Interviewer: How does one small binder satisfy a surface that is greasy in one place and charged in the next? The target, a STAS/SEC14 domain-containing protein from Flavobacteriales, presents a helix whose oily side chains sit among lysines and glutamates, next to a loop rich in polar groups. The binder is a nanobody. Here are the two chains, each numbered straight along its own sequence rather than by an antibody scheme.
Target sequence: MPKSETSILKISKHQETTDLGLLYFFDNYVIAEFNEGVKVNFISFEPCHRLIKKAFGEQDFGFISNRVNSYSIDITEAYLFNKAFPNAKTYATVTYNLSSKKVTEIENHFFKFNKQDFNSLAEAITWVRQTLEK
Starting binder sequence: QVQLQESGGGVVGPGGSLRLACAFSGRTSSIKAIAWFRQTPGEERDFVAAIVWRNGVTSYGDFVEGRFTITRDNAKNTVNLQMNFLKPEDTADYYCAALAIGPNGGRVLYWGQGTQVTVSS

Modelled complex:
């Protein structure tokens, strides 16, 4: 992640620590930075799900996966995630190398969110904010 | 950690069929999905199809338009791509890739060497 973008996370409304990593909450979107080597599945994501529900309730929100670290996602459970977040209007992924981009491309074919991949956190935030304003 | 070998490429006329195979070995318990990509010279690799290893759920690139079928054979540690109604624009090097959990617990992508498919007009 470019150094110029690290200040974006400092202006978050608040941040929460979970076993998966950090969640940075903004008015209507959340940025997730998960730890190196964690395993993301429906069970391990439950604390994040609860925090997101507390922050946004039934209001439309955006999710940004800022993939500065390498971790695993259980794609066999994609259908559970697809049903659990009806008010997630955007799913942005930010990747910083070609290998991560191709991994994300494979995974995203199994998730049904309104999704887009970026190589800049700032561009992802712009897209999320614009999409949510519609 | 995971080795992949493609086979089944070759030359075929328009409207023809080919069946590609991807055999994988090594740390195969770490594999979560197998995907096919294709590449023409000077371009990035394009997604063709993927199959989730454990439950067999599949996904296809838009250009496939129902012409290709990805299947798995758990007993043989292979994934096949049945390619029907081939068009000249399907001419490419076809690569299989394994999405796996690496030694550090993170995601890693292993690639095969590729197999050429040529659809001659």
């Amino acid at each position: 992640m470019p150094k110029s973008e690290t200040s974006i996370l400092k202006i978050s409304k608040h941040q929460e620590t979970t076993d998966l990593g950090l969640l940075y909450f903004f008015d209507n979107y959340v940025i997730a930075e998960f730890n190196e080597g964690v395993k993301v599945n429906f069970i391990s994501f439950e604390p994040c799900h609860r925090l997101i529900k507390k922050a946004f309730g039934e209001q439309d929100f955006g999710f940004i996966s800022n993939r500065v670290n390498s971790y695993s996602i259980d794609i066999t459970e994609a259908y559970l995630f697809n049903k659990a977040f009806p008010n997630a209007k955007t799913y942005a992924t930010v990747t910083y190398n070609l290998s991560s981009k191709k991994v994300t491309e494979i995974e995203n074919h199994f998730f049904k969110f309104n999704k887009q991949d970026f190589n800049s956190l700032a561009e992802a935030i712009t897209w999320v904010r614009q999409t949510l304003e519609k | 950690q995971v080795q992949l070998q493609e086979s089944g490429g070759g030359v075929v006329g328009p409207g023809g069929s080919l069946r590609l195979a991807c055999a994988f070995s090594g740390r195969t318990s770490s594999i979560k999905a197998i995907a096919w990509f294709r590449q023409t010279p000077g371009e990035e690799r394009d997604f063709v199809a993927a199959i989730v290893w454990r439950n067999g759920v599949t996904s296809y690139g838009d250009f496939v338009e129902g012409r290709f079928t990805i299947t798995r054979d758990n007993a043989k540690n292979t994934v096949n791509l049945q390619m029907n109604f081939l068009k000249p624009e399907d001419t490419a090097d076809y690569y299989c890739a394994a999405l796996a959990i690496g030694p550090n617990g993170g995601r890693v992508l292993y690639w095969g060497q590729g197999t050429q498919v040529t659809v001659s007009s």

Designer: Every structure and every verdict on binding here is computed; nothing has been measured. In the starting model, the binder's Leu109, Phe37 and Ala35 cover the oily side of the target helix around Val103 and Ile106. The binder's Glu44 pairs with target Lys101 and Lys102. Its second loop reaches target His109, Phe110 and Thr76, and its third loop runs along target Tyr71 and Ser72. That start is the first working design.

Interviewer: The first trial is in the third loop: asparagine 104 to histidine together with glycine 105 to serine. What would you expect against the target?

Designer: Expect roughly unchanged binding. Asn104 has no steady partner on the target, and His104 gains only a glancing touch on target Glu36. Gly105 lightly meets target Gly37 and Ser72, and Ser105 adds a faint contact with Tyr71. Neither new side chain finds a firm partner, which probably explains the flat result. The working design stays as it is.

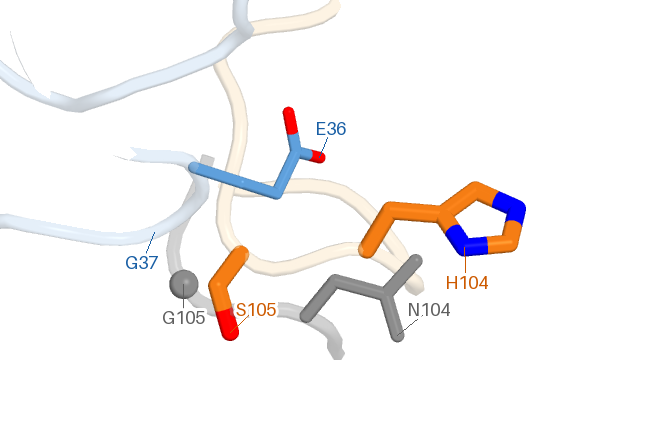
Asparagine 104 to histidine and glycine 105 to serine near target Glu36 and Gly37, with the old side chains gray, the new ones orange and the target's residues blue. Dashes in these pictures mark polar contacts in a single prediction; the text goes by what most predictions agree on, which may be fewer bonds.

Interviewer: Next door is glycine 106 to glutamine. Is this mutation expected to increase the affinity of the binder for the target?

Designer: No; no change is expected. Gly106 only brushes target Ser70, and the longer, polar Gln106 does no more than that. Extra reach seems to count for little when it wins no new contact. The mutation is not kept.

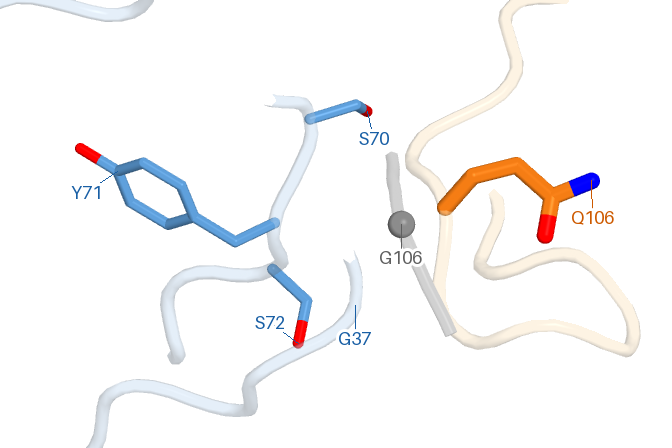
Glycine 106 to glutamine beside target Gly37, Ser70, Tyr71 and Ser72.

Interviewer: Now two mutations at once: lysine 32 to arginine in the first loop and leucine 109 to proline in the third. Do they undermine what the working design already does well against the target?

Designer: Yes, they undermine it, and weaker binding is predicted. Leu109 starts out nestled against target Lys102, Val103 and Ile106, whereas the model cannot place Pro109 with any confidence. Lys32 merely grazes target Ile75, and Arg32 is equally unsettled. Losing leucine's oily contact is a plausible cause, but the trial does not separate the two mutations. Both are dropped.

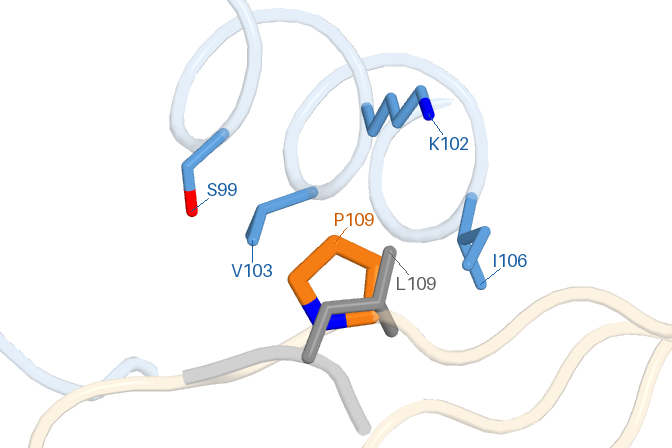
Leucine 109 to proline, facing target Ser99, Lys102, Val103 and Ile106.

Interviewer: Then take position 109 alone: leucine 109 to tyrosine. What would you expect?

Designer: Expect weaker binding, likely. Leucine's contacts with target Lys102, Val103 and Ile106 are replaced by a tyrosine whose position the model leaves uncertain. An aromatic ring with a polar hydroxyl may simply be too bulky for a spot that holds leucine well. Leu109 remains.

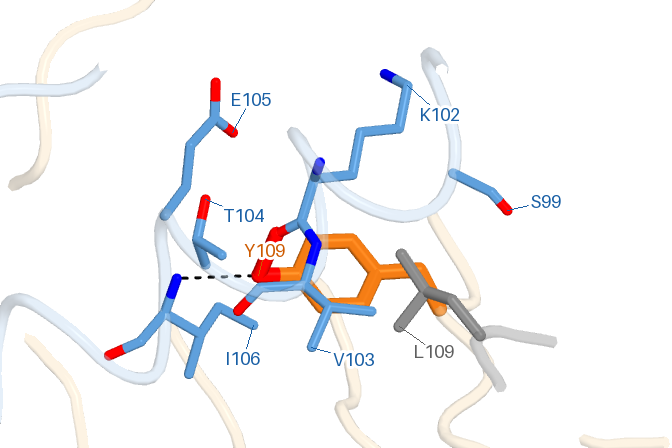
Leucine 109 to tyrosine, with target Ser99, Lys102, Val103, Thr104, Glu105 and Ile106.

Interviewer: At the start of the same loop, leucine 99 to tyrosine. Is an increase in affinity expected?

Designer: No; no change is expected, even though the contacts look richer. Leu99 rests on target Val103. Tyr99 keeps that contact, adds target Ile75 and Glu107, and hydrogen-bonds to Glu107 and to the backbone of Ile73. The contacts do not show why these gains fail to register. Leu99 stays in the working design.

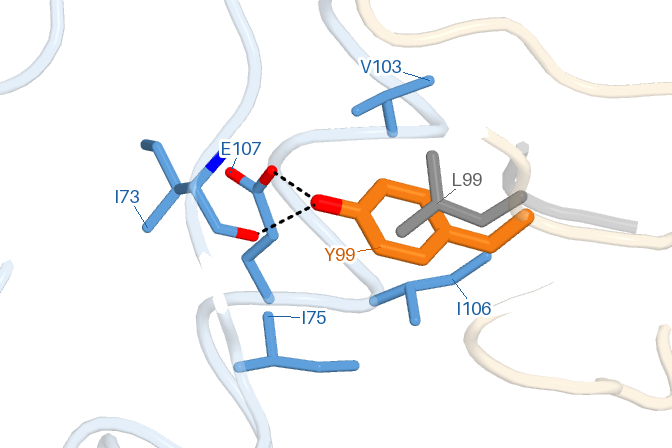
Leucine 99 to tyrosine, with target Ile73, Ile75, Val103, Ile106 and Glu107.

Interviewer: And leucine 99 to asparagine? Does that undermine what the working design already does well?

Designer: Yes, it undermines it; weaker binding is predicted. The leucine's contact with target Val103 gives way to an asparagine with no dependable position. Asparagine is small and polar, so it probably makes a poor partner for valine, while tyrosine can still offer a broad ring there. This mutation is set aside too.

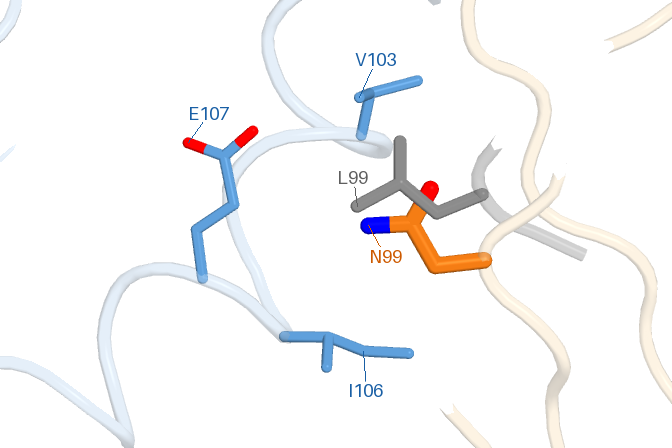
Leucine 99 to asparagine near target Val103, Ile106 and Glu107.

Interviewer: Moving to the second loop, the next trial pairs valine 57 to proline with serine 59 to glycine. What would you expect against the target?

Designer: Expect stronger binding, probably. Pro57 keeps valine's contact with target Phe110. Ser59 hydrogen-bonds to the backbone of target His109 and touches both His109 and Phe110, while Gly59 keeps only a light touch on the two. Other contacts disappear as well, including the binder's Arg54 with target Thr76. On contacts alone this looks like a loss, so they don't explain the gain. Proline's rigidity might help by holding the loop in shape, but the pair is tested together and neither mutation can claim the credit. Both are carried forward.

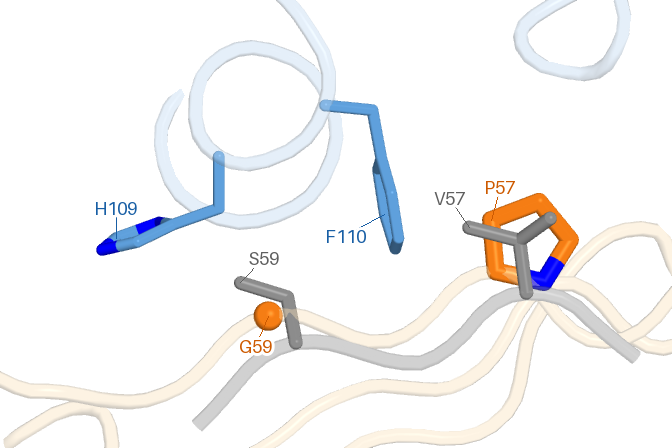
Valine 57 to proline and serine 59 to glycine beside target His109 and Phe110.

Interviewer: With Pro57 and Gly59 in place, glycine 106 to glutamate is tried. Is it expected to raise the affinity?

Designer: No; no change is expected. Gly106 lightly touches target Ser70, and Glu106 has no steady contact at all. The neighbouring Arg107 also loses a hydrogen bond from its backbone to Ser70. A negative charge apparently finds no partner here, yet little of the predicted binding depends on this spot. Gly106 is retained.

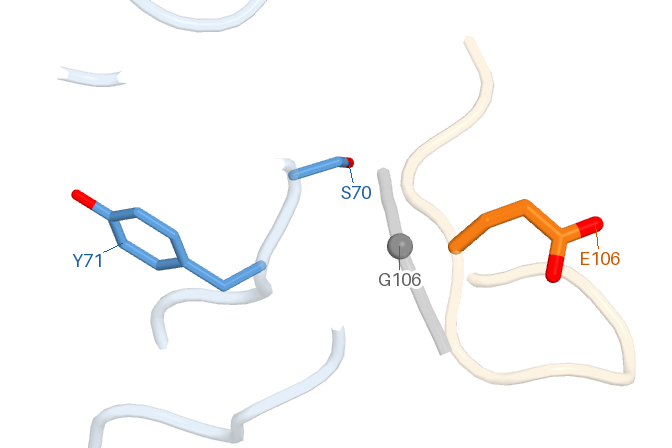
Glycine 106 to glutamate near target Ser70 and Tyr71.

Interviewer: One residue along is arginine 107 to serine. That arginine has a salt bridge with target Glu107. Does the mutation undermine what the working design already does well?

Designer: No, it builds on it, and by a wide margin: far stronger binding is predicted. Arg107 does hold target Glu107, and it also touches Tyr71, Ser72 and Val103, but it sits close to target Arg67, which carries the same charge. Ser107 gives up the salt bridge while keeping a hydrogen bond to the backbone of Tyr71 and contact with Val103. Relief from the charge clash is a likely reason. Ser107 joins the working design.

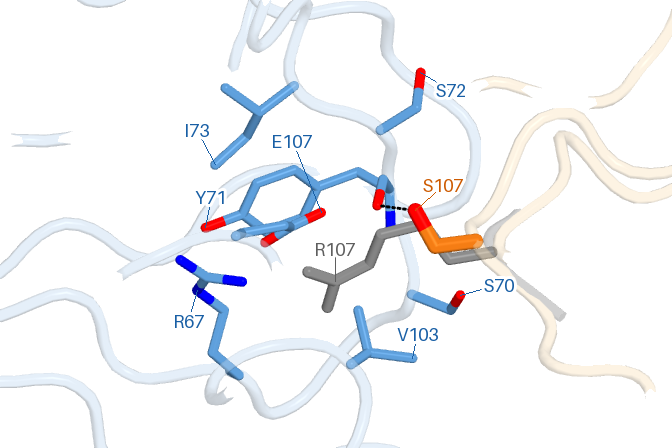
Arginine 107 to serine, with target Arg67, Ser70, Tyr71, Ser72, Ile73, Val103 and Glu107.

Interviewer: Now glycine 59 to serine, which restores the original residue in the second loop. What would you expect?

Designer: Expect roughly unchanged binding. Gly59 only skims target His109 and Phe110. Ser59 sits firmly against both and hydrogen-bonds to His109, side chain and backbone alike. The contacts don't say why this earns nothing; perhaps the cost of drying a polar group cancels the gain. Gly59 stays.

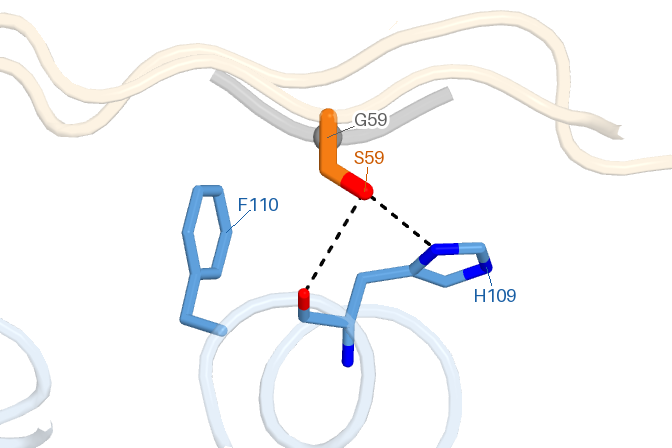
Glycine 59 to serine beside target His109 and Phe110.

Interviewer: In the first loop, alanine 33 to methionine. Is an increase in affinity expected?

Designer: No; a decrease is expected. Ala33 makes slight contact with target Ile75 and Ile106. Met33 presses on both and on Phe110, but the binder's Asn55, Pro57 and Leu99 each lose a contact elsewhere. The longer side chain probably crowds its neighbours. Ala33 is kept.

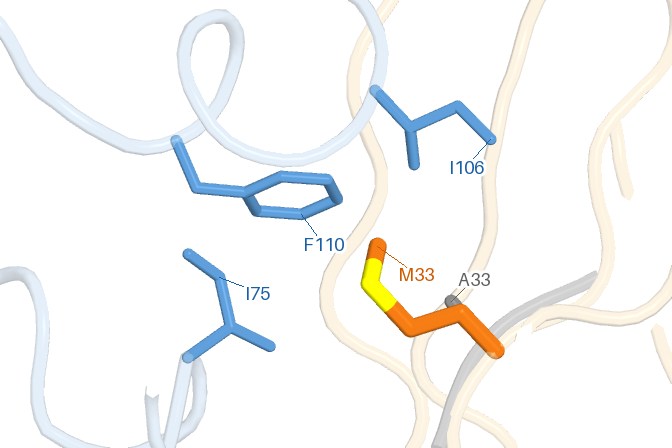
Alanine 33 to methionine, with target Ile75, Ile106 and Phe110.

Interviewer: Beside it, lysine 32 to glutamine. Does this mutation undermine what the working design already does well?

Designer: No, it builds on it; stronger binding is predicted. Lys32 has just a passing contact with target Ile75. Gln32 settles against that residue and hydrogen-bonds to the backbone of both Ile73 and Ile75. A neutral, polar side chain seems well suited to the exposed backbone of this loop. Gln32 is carried forward.

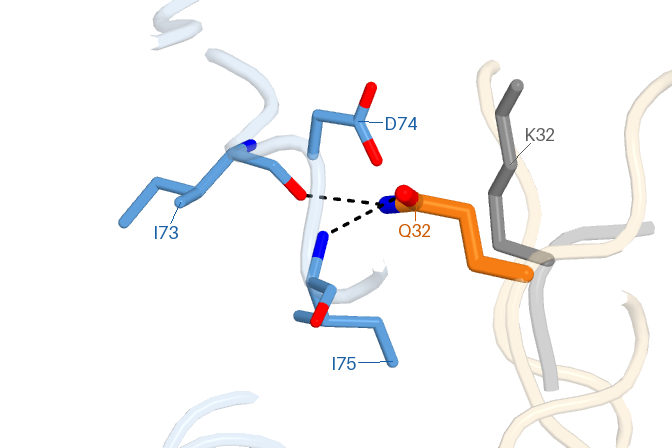
Lysine 32 to glutamine, with target Ile73, Asp74 and Ile75.

Interviewer: Next come two mutations together: alanine 33 to tryptophan and asparagine 55 to valine. What would you expect against the target?

Designer: Expect much weaker binding, likely. Trp33 gains contact with target Ile75, Val103 and Ile106. Val55 still touches target Thr76 but cannot keep asparagine's hydrogen bond to that residue's backbone. Gln32, Ala50 and Leu99 in the binder also lose contacts. Crowding by the large ring and the missing hydrogen bond are both plausible causes, and this trial cannot divide the blame. Neither mutation is kept.

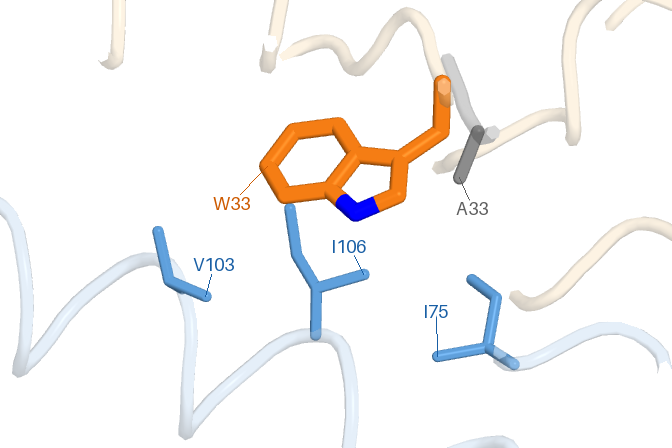
Alanine 33 to tryptophan, with target Ile75, Val103 and Ile106.

Interviewer: Back to the third loop for leucine 109 to arginine. Would that increase the affinity?

Designer: No; a large decrease is expected. Leu109 spans target Lys102, Val103 and Ile106, but Arg109 keeps only Lys102. The binder's Glu44 also loses its salt bridge with that lysine. Putting a positive charge against another, where an oily side chain used to sit, is the probable trouble. Leu109 stays.

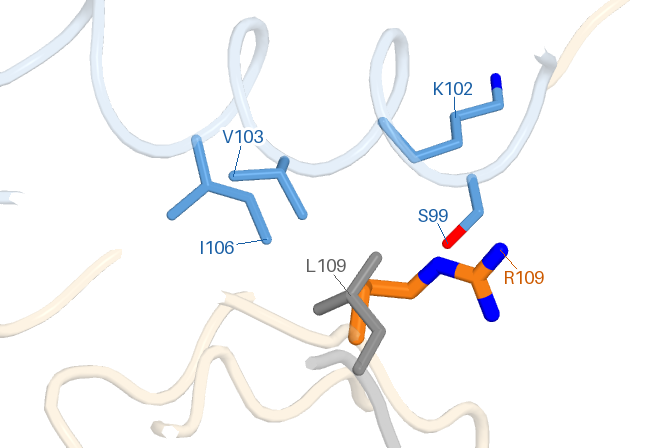
Leucine 109 to arginine, with target Ser99, Lys102, Val103 and Ile106.

Interviewer: Tyrosine returns at that position in the next trial: leucine 109 to tyrosine, now with isoleucine 51 to valine. Does the pair undermine what the working design does well?

Designer: Yes, it undermines it badly; much weaker binding is predicted. This time Tyr109 has a clear position, touching target Lys102 and Ile106 and hydrogen-bonding to the backbone of Lys102, but it loses Val103. The binder's Phe37 lets go of Lys102 and Ile106, and Glu44 loses Lys101. Val51 gives up a faint touch on target Phe110. Tyrosine's bulk probably disturbs the oily contacts around it, though Val51 may share the blame. Both mutations are dropped.

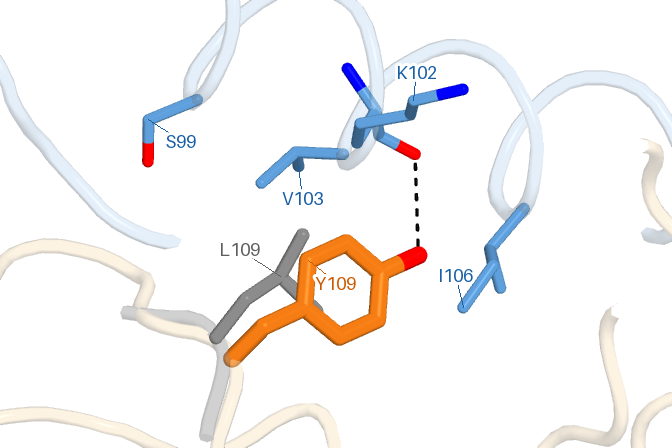
Leucine 109 to tyrosine, with target Ser99, Lys102, Val103 and Ile106.

Interviewer: Glycine 59 to serine is also tried again, now that Gln32 is present. What would you expect?

Designer: Expect roughly unchanged binding, as before. Ser59 again hydrogen-bonds to target His109, side chain and backbone, and rests on His109 and Phe110. In the same model, the binder's Glu44 loses its salt bridges with target Lys101 and Lys102, and Phe47 loses Ile106. Those losses may offset the gains. Gly59 remains.

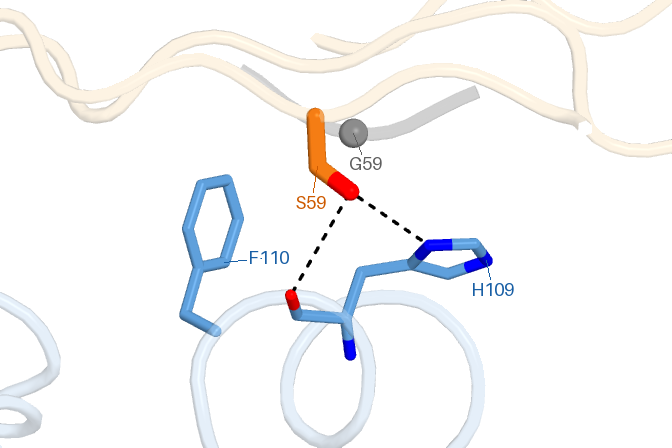
Glycine 59 to serine, tried with Gln32 present, beside target His109 and Phe110.

Interviewer: The same serine is then combined with a change in the first loop: alanine 33 to valine plus glycine 59 to serine. Is an increase in affinity expected?

Designer: No; no change is expected. Val33 rests on target Ile75, Ile106 and Phe110, and Ser59 hydrogen-bonds to the His109 side chain. Against that, Glu44 again loses both lysines and Phe47 loses Ile106. Gains and losses may roughly balance. The working design does not change.

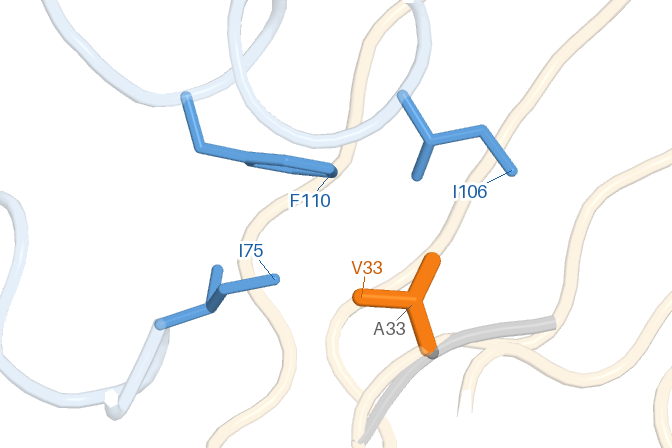
Alanine 33 to valine, made together with serine 59, near target Ile75, Ile106 and Phe110.

Interviewer: And alanine 33 to valine alone? Does it undermine what the working design already does well?

Designer: No, it keeps pace; roughly equal binding is predicted. Val33 makes the same three contacts, and the binder's Phe47 gains target Glu105. Meanwhile Gln32 and Val52 lose their hold on target Ile75. The small oily side chain fits, but it seems to take contact from its neighbours. Ala33 stays.

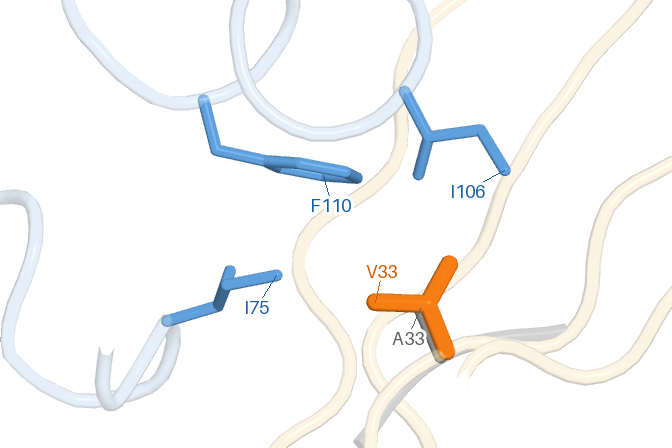
Alanine 33 to valine on its own, with target Ile75, Ile106 and Phe110.

Interviewer: So which design stands as the overall best?

Designer: The one carrying Gln32, Pro57, Gly59 and Ser107. It is predicted to bind far better than the start, and its modelled interface is confident.
Final binder sequence: QVQLQESGGGVVGPGGSLRLACAFSGRTSSIQAIAWFRQTPGEERDFVAAIVWRNGPTGYGDFVEGRFTITRDNAKNTVNLQMNFLKPEDTADYYCAALAIGPNGGSVLYWGQGTQVTVSS

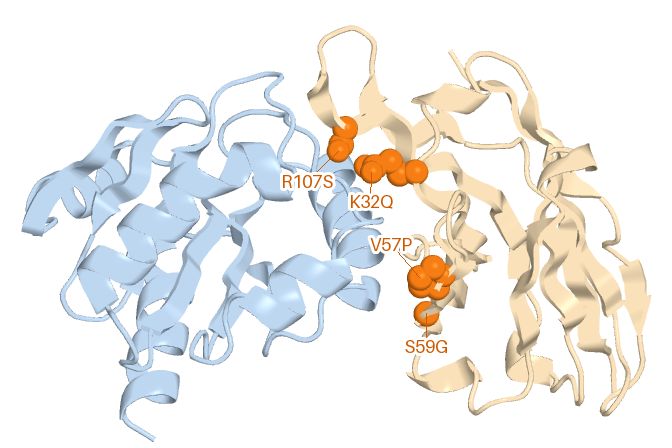
The whole final complex, with the target in pale blue, the binder in pale orange, and the side chains that differ from the start as orange spheres.

Interviewer: What does this target want from a binder?

Designer: The predictions favor an oily core against the helix. Position 109 is the clearest case: leucine covers target Lys102, Val103 and Ile106, and arginine or tyrosine there is predicted to weaken binding. Proline also fares worse, though only alongside another mutation. Position 99 wants a side chain that can cover Val103: leucine and tyrosine rank alike, and asparagine falls behind.

Position 33 needs to stay small. Alanine and valine rank alike, methionine is worse, and tryptophan is much worse in a trial that also changes Asn55.

Along the target's loop, the predictions favor neutral polar side chains that can reach its backbone. Glutamine at 32 and serine at 107 both do so, and the arginine at 107 costs a great deal despite its salt bridge, probably because target Arg67 is close by. A visible salt bridge is no guarantee of a better design.

Positions 104, 105 and 106 tolerate what was tried, so they offer little leverage. At 59, glycine and serine rank alike in the later designs. That hints that Pro57 matters more in the pair that helped, but no trial tests the proline alone.

The binder's Glu44, facing target Lys101 and Lys102, has a sensible opposite charge. It is never mutated, though, so its worth remains an inference. What to avoid is clearer: positive charge at 109 or 107, and bulk at 33.